Editing a nanobody against a DUF982 domain-containing protein

Target, the DUF982 domain-containing protein from Aminobacter (possibly one domain of it): MEDEPFDTPVLVQLGAVDEIRSVASTQEAAEYLLFRWPRATGPNFVTATEACLAVLQGTKETSHARSAFEEAAREVGILIVSKM

Starting nanobody, numbered sequentially along the chain: EVQLVESGGGLVQPGGSLRLSCTASGMISSLFAMGWYRQAPGNQRELAATIFFNDIPFYADSVKGRFTISRDKNTVYLQMNSLKPEDTAVYYCHLELRNKGGTLDEYWGQGTQVTVSS

Computed backbone of the complex, before any changes:
Amino acid sequence: MEDEPFDTPVLVQLGAVDEIRSVASTQEAAEYLLFRWPRATGPNFVTATEACLAVLQGTKETSHARSAFEEAAREVGILIVSKM
Amino acid sequence: EVQLVESGGGLVQPGGSLRLSCTASGMISSLFAMGWYRQAPGNQRELAATIFFNDIPFYADSVKGRFTISRDKNTVYLQMNSLKPEDTAVYYCHLELRNKGGTLDEYWGQGTQVTVSS
Repeated sequence: MEDEPFDTPVLVQLGAVDEIRSVASTQEAAEYLLFRWPRATGPNFVTATEACLAVLQGTKETSHARSAFEEAAREVGILIVSKM
Repeated sequence: EVQLVESGGGLVQPGGSLRLSCTASGMISSLFAMGWYRQAPGNQRELAATIFFNDIPFYADSVKGRFTISRDKNTVYLQMNSLKPEDTAVYYCHLELRNKGGTLDEYWGQGTQVTVSS
């Protein structure tokens, strides 16, 4: 169970206004979902958690987790859209 | 109705070990996760460890390397080694079941006290 980096990190804003976090791997994404998420109740949160678990188990590509995590961040309004 | 029954808490000296167990009974369909939250006096309840339906575990940084979570069917265990006074808390079993709405139903145990003190 090797934690490959995302091709491009997902940027999220958690808590205080001036704290932007760069989430760069499936393991990190899962930990944010479990320990730092503002509202762990939406369907995209559940889908993102499942996607991370599938990638960590080796049954899905890393991009699957990145895409689902991005949608979960959008769902709770913390996704930072980046031009980079 | 889903019910959670916890056991295994108690008083131990620093460096000691305890093993918590929690059994879910009732209509257990579509298990998502089982785990343990803890709450020390004056603090908010925090996730200590959880194990998912595919048996992948996650741990809070404060317990990594000392706590081990495992599952056998509808029973979850938390092996707590190298206990510190900072681990003193009420430990709550937590169960999440997937519902038809694409979200989770949560269930909580009654809590079991763990006290680490000389």

All structures here are computed models, and every verdict on binding is a prediction drawn from them, not a measurement.

1. With Y59W in the binder's CDR2, predicted binding is essentially unchanged. Tyrosine only grazes the target's F35, and so does tryptophan, so the larger ring seems to find no extra surface to cover. The starting design remains the running best.

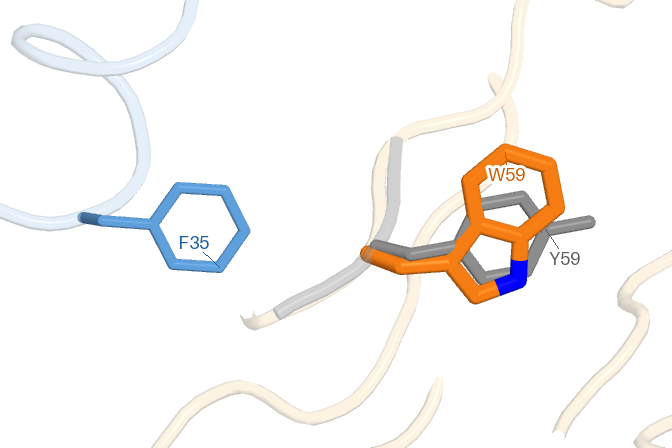
Y59W beside target F35, with the old side chain in gray, the new one in orange and target residues in blue. These views use one predicted model apiece and draw its polar contacts as dashes; the text counts only contacts that most of the models share.

2. F52L/L104Y is strongly disfavored by the calculation. In the running best, CDR2's F52 lies against target L34, T49 and L53, while CDR3's L104 rests on target V46. The variant has no reliable docked position. Losing a broad ring or crowding a small hydrophobic contact could each account for that.

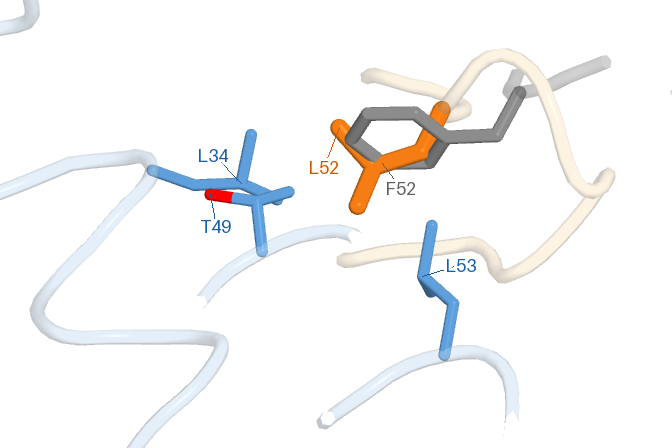
F52L with target L34, T49 and L53.

3. G102D/L104Q, both in CDR3, is predicted to be very damaging. Binder G102 normally skims target P43 and V46, and L104 covers V46. The model cannot place this variant with confidence. Both new side chains are polar, plausibly a poor match for that nonpolar patch, and losing glycine may also constrain the loop.

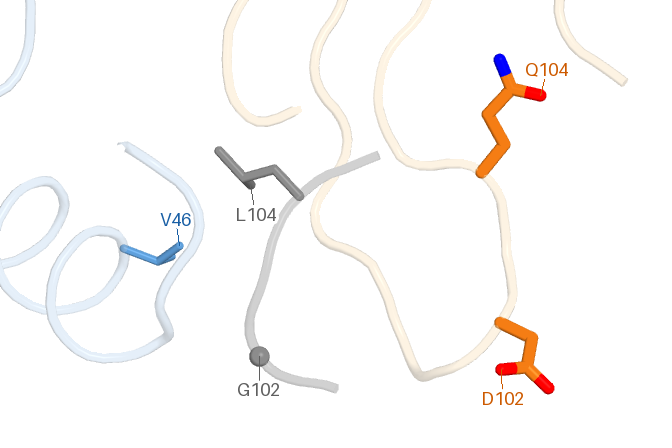
G102D/L104Q overlaid on the earlier design's pose, with target V46.

4. After I56P in CDR2, predicted binding is sharply reduced. The binder's isoleucine nestles against target L53, L56 and Q57, whereas proline yields no dependable complex. Proline has less reach, restricts the backbone and lacks an amide hydrogen, so it may spoil both the packing and the loop's shape.

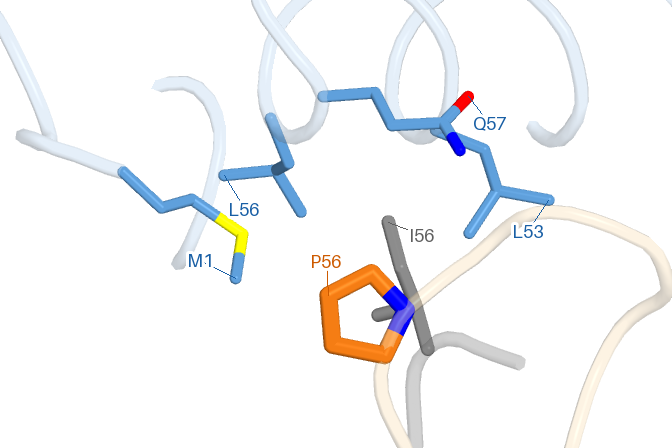
I56P overlaid on the earlier design's pose, with target L53, L56 and Q57.

5. The calculation heavily disfavors F32Y/G102W. F32, in CDR1, sits against target V46, T49 and E50, and G102 is at the edge of the contact. No trustworthy binding mode emerges. The added hydroxyl may not fit, or tryptophan may be too bulky for the CDR3 loop; the pair cannot tell us which.

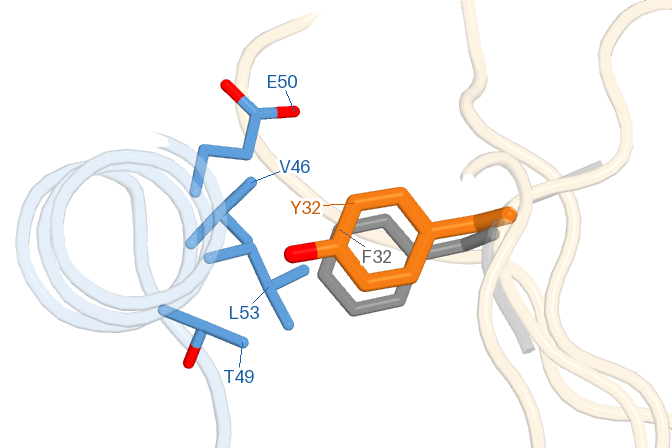
F32Y with target V46, T49, E50 and L53.

6. F58L/R98V is predicted to do severe damage. CDR2's F58 spreads across target A30, E31, L34 and L56, and CDR3's R98 forms a salt bridge with target E50. The variant's placement is uncertain, but leucine offers less surface and valine cannot pair with a carboxylate, so either edit could be costly.

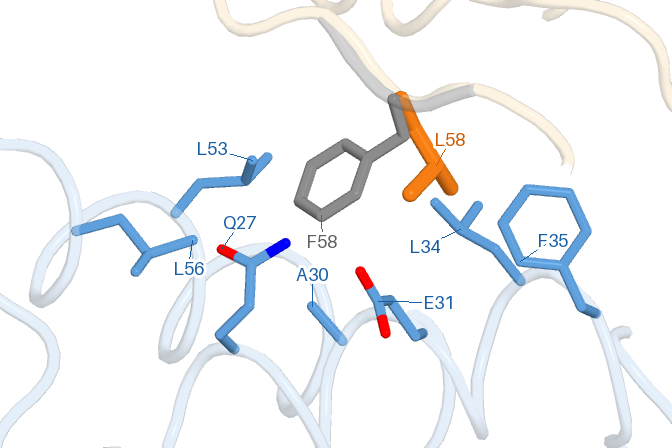
F58L overlaid on the earlier design's pose, with target residues including A30, E31, L34 and L56.

7. For F58I/L104Y, predicted binding is greatly reduced, again without a credible docked model. The binder gives up the flat ring on target A30, E31, L34 and L56 and enlarges the residue on V46. Isoleucine may cover that patch poorly, but L104Y also appears in variant 2 and could be responsible.

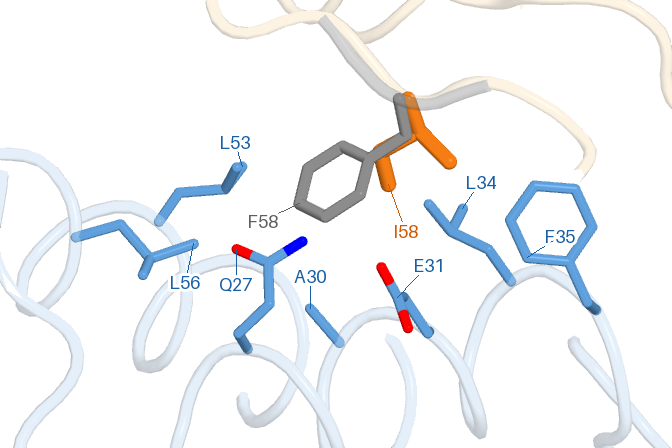
F58I overlaid on the earlier design's pose, with target residues including A30, E31, L34 and L56.

8. T103W in CDR3 is predicted to be tolerated, with no clear gain. Threonine contacts target G42 and P43; tryptophan keeps those and reaches T41 as well. There is apparently room here, but a wider footprint does not automatically make a better design. The starting sequence is still the running best.

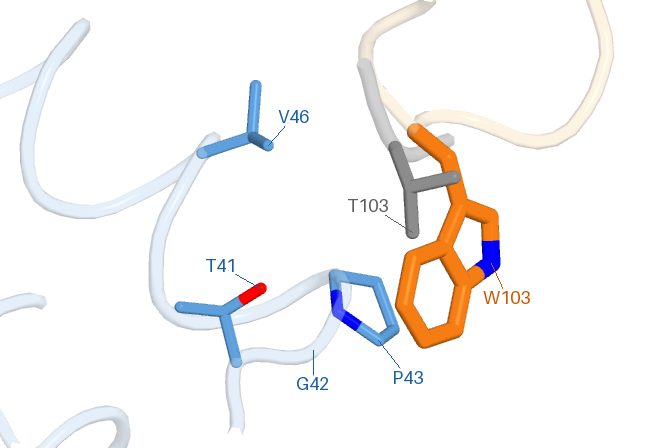
T103W with target T41, G42, P43 and V46.

9. F32T/F53L is strongly disfavored by the calculation. It removes the CDR1 ring on target V46, T49 and E50 together with the CDR2 ring on target L53, and the model settles on no convincing complex. The smaller side chains probably leave this helical surface underfilled, though their separate effects are unknown.

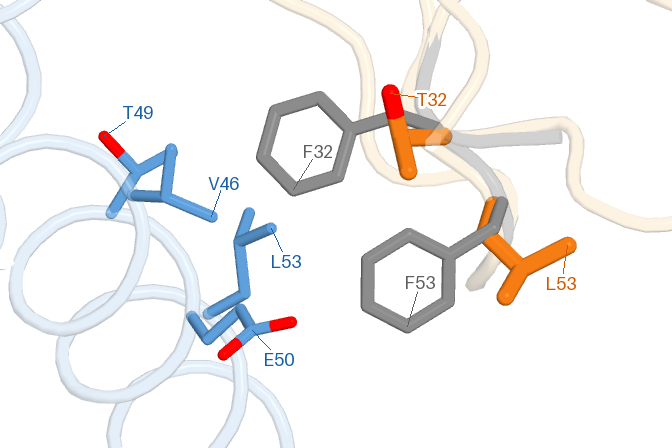
F32T/F53L overlaid on the earlier design's pose, with target V46, T49, E50 and L53.

10. With T50V/F52N in CDR2, predicted binding is much reduced. Both original residues touch target L34, and F52 extends to target T49 and L53. The variant cannot be docked reliably. Valine is close to threonine in shape, so a small polar asparagine facing leucines is the likelier culprit, though that is an inference.

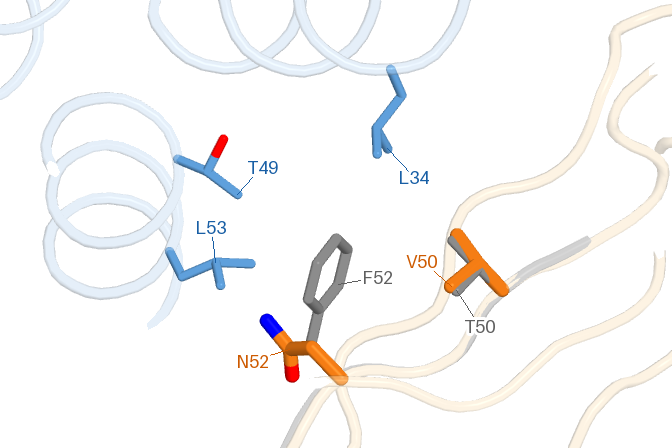
T50V/F52N overlaid on the earlier design's pose, with target L34, T49 and L53.

11. F52H/Y59F, also in CDR2, leaves predicted binding about unchanged and is not carried forward. Histidine holds target L34 and L53 but lets go of T49, while F59 brushes target F35 just as tyrosine does. Binder F53 picks up target E50; binder T50 loses target L34, and F58 loses target E31. Set beside the leucine and asparagine variants, this suggests that a flat ring matters more at position 52 than hydrophobicity alone, although all were paired with other edits.

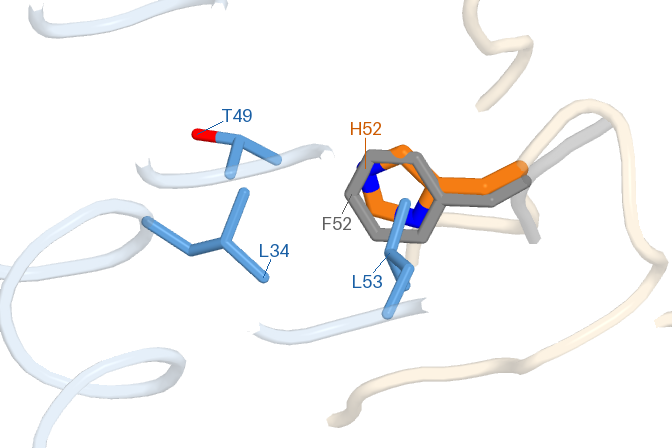
F52H with target L34, T49 and L53.

12. F32H in CDR1 is predicted to be damaging, though less so than the earlier pairs involving this position. Phenylalanine's packing against target V46, T49 and E50 dwindles to a light touch on T49 and E50. The smaller, more polar ring seems unable to fill this site, even though position 52 accepts it.

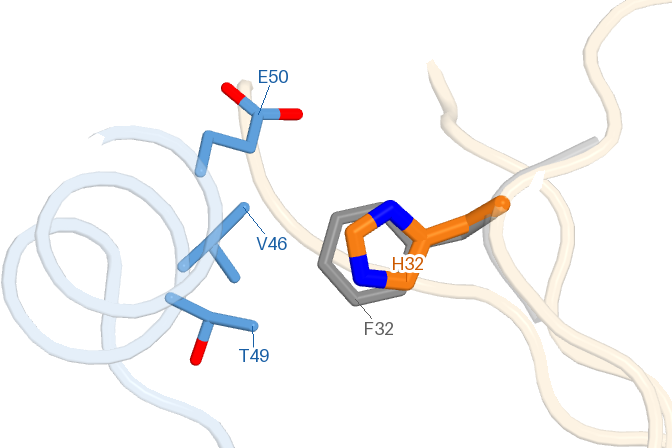
F32H with target V46, T49 and E50.

13. The calculation strongly disfavors F53R in CDR2. Phenylalanine leans on the target's L53, but arginine makes no lasting contact with the target, not even with nearby E50. A flexible, charged side chain is apparently a poor substitute for a ring on this leucine.

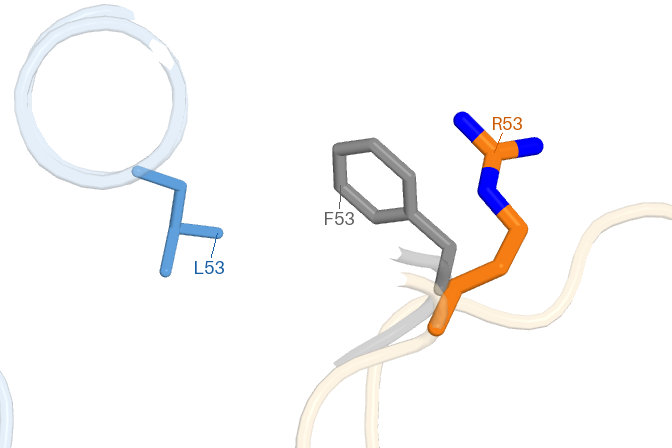
F53R with target L53.

14. With R98K in CDR3, predicted binding is improved. Lysine keeps the salt bridge to target E50 and adds packing against target V46, while binder F53 now also contacts E50. The slimmer side chain may let its methylene groups settle on the valine while preserving the charge pair. This variant becomes the running best.

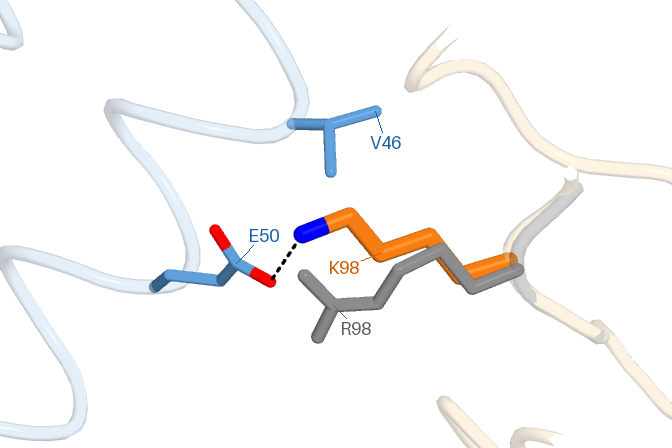
R98K with target V46 and E50.

15. F53Y/E96A, added on top of R98K, is predicted to be advantageous. Tyrosine lies on target E50 and L53 just as phenylalanine does. CDR3 position 96 has no persistent target contact before or after, and framework L47 loses its contact with target L34. The contacts do not explain the gain. Removing a negative charge might help near the target's glutamates, but neither edit is tested alone. Both are carried into the new running best.

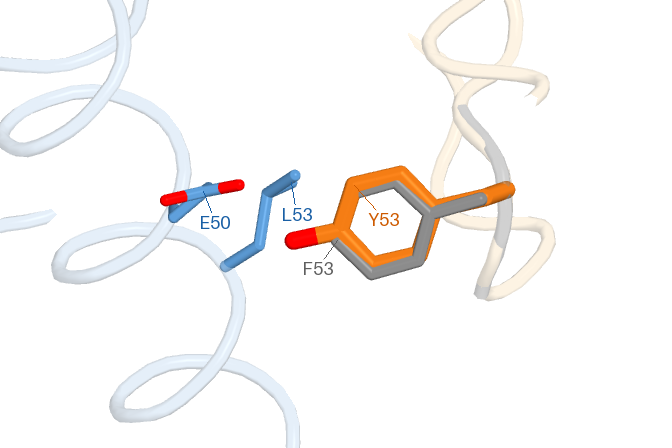
F53Y with target E50 and L53.

16. Y53L/G101M is heavily disfavored by the calculation. Where the binder's tyrosine covers target E50 and L53, leucine makes no stable contact. In CDR3, methionine merely skims target P43, as glycine does. Binder L47 regains target L34, but binder T50 loses it, and binder I56 slips off target L56. The pattern fits a need for a ring at position 53, although G101M may contribute.

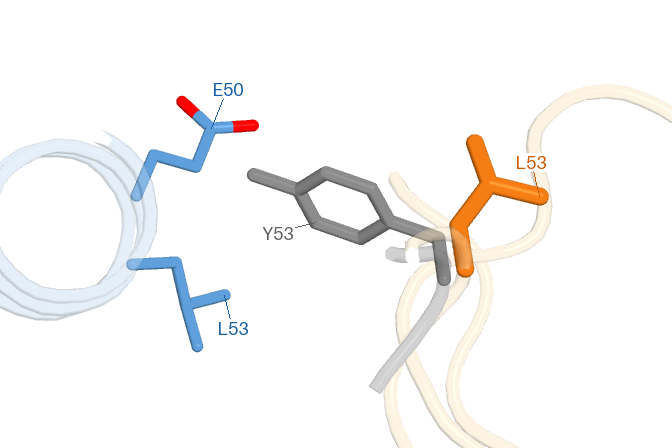
Y53L with target E50 and L53.

17. N54F/Y59L in CDR2 is predicted to be highly damaging. Asparagine both touches and hydrogen-bonds to target Q57; phenylalanine keeps the touch but cannot make the bond. Position 59 still only grazes target F35. Binder K98 adds packing on target E50, and T103 loses target G42. The missing hydrogen bond is a plausible cause, but Y59L is also the only nonaromatic replacement tried at that position.

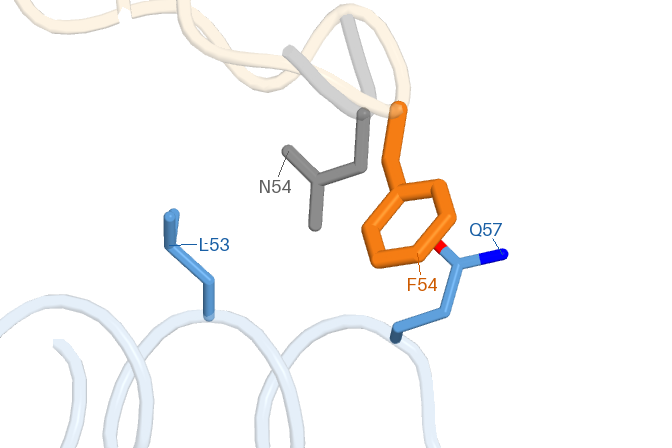
N54F with target L53 and Q57.

The best design overall is variant 15, which carries F53Y/E96A/R98K. It has a confidently modeled interface, and its predicted binding is greatly improved over the start.

Final sequence: EVQLVESGGGLVQPGGSLRLSCTASGMISSLFAMGWYRQAPGNQRELAATIFYNDIPFYADSVKGRFTISRDKNTVYLQMNSLKPEDTAVYYCHLALKNKGGTLDEYWGQGTQVTVSS

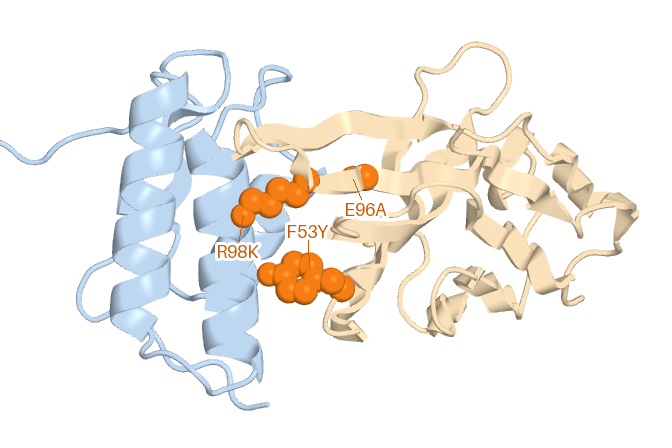
The final complex, with the target in pale blue, the binder in pale orange and side chains that differ from the start as orange spheres.

On this mostly helical target surface, the predictions favor a spread of aromatic side chains. In the binder, that means F32 on target V46, T49 and E50; F52 on target L34, T49 and L53; tyrosine or phenylalanine at 53 on target E50 and L53; and F58 on target A30, E31, L34 and L56. Aliphatic I56 covers target L53, L56 and Q57, and L104 covers target V46. Single edits support the choices at 32, 53 and 56, while the case for 52, 58 and 104 rests on pairs.

Around those residues, the models favor matched polar partners: lysine over arginine at binder position 98 for target E50, and probably N54 for its hydrogen bond to target Q57. Framework K64 also forms a salt bridge with target E31, but is never varied. Alanine at 96 is favored only in combination with Y53.

The predictions argue against histidine at binder position 32, arginine at 53 and proline at 56, and more tentatively against replacing any of the interface rings with a nonaromatic residue. The peripheral positions 59 and 103 accept tryptophan, but the extra bulk brings no predicted benefit.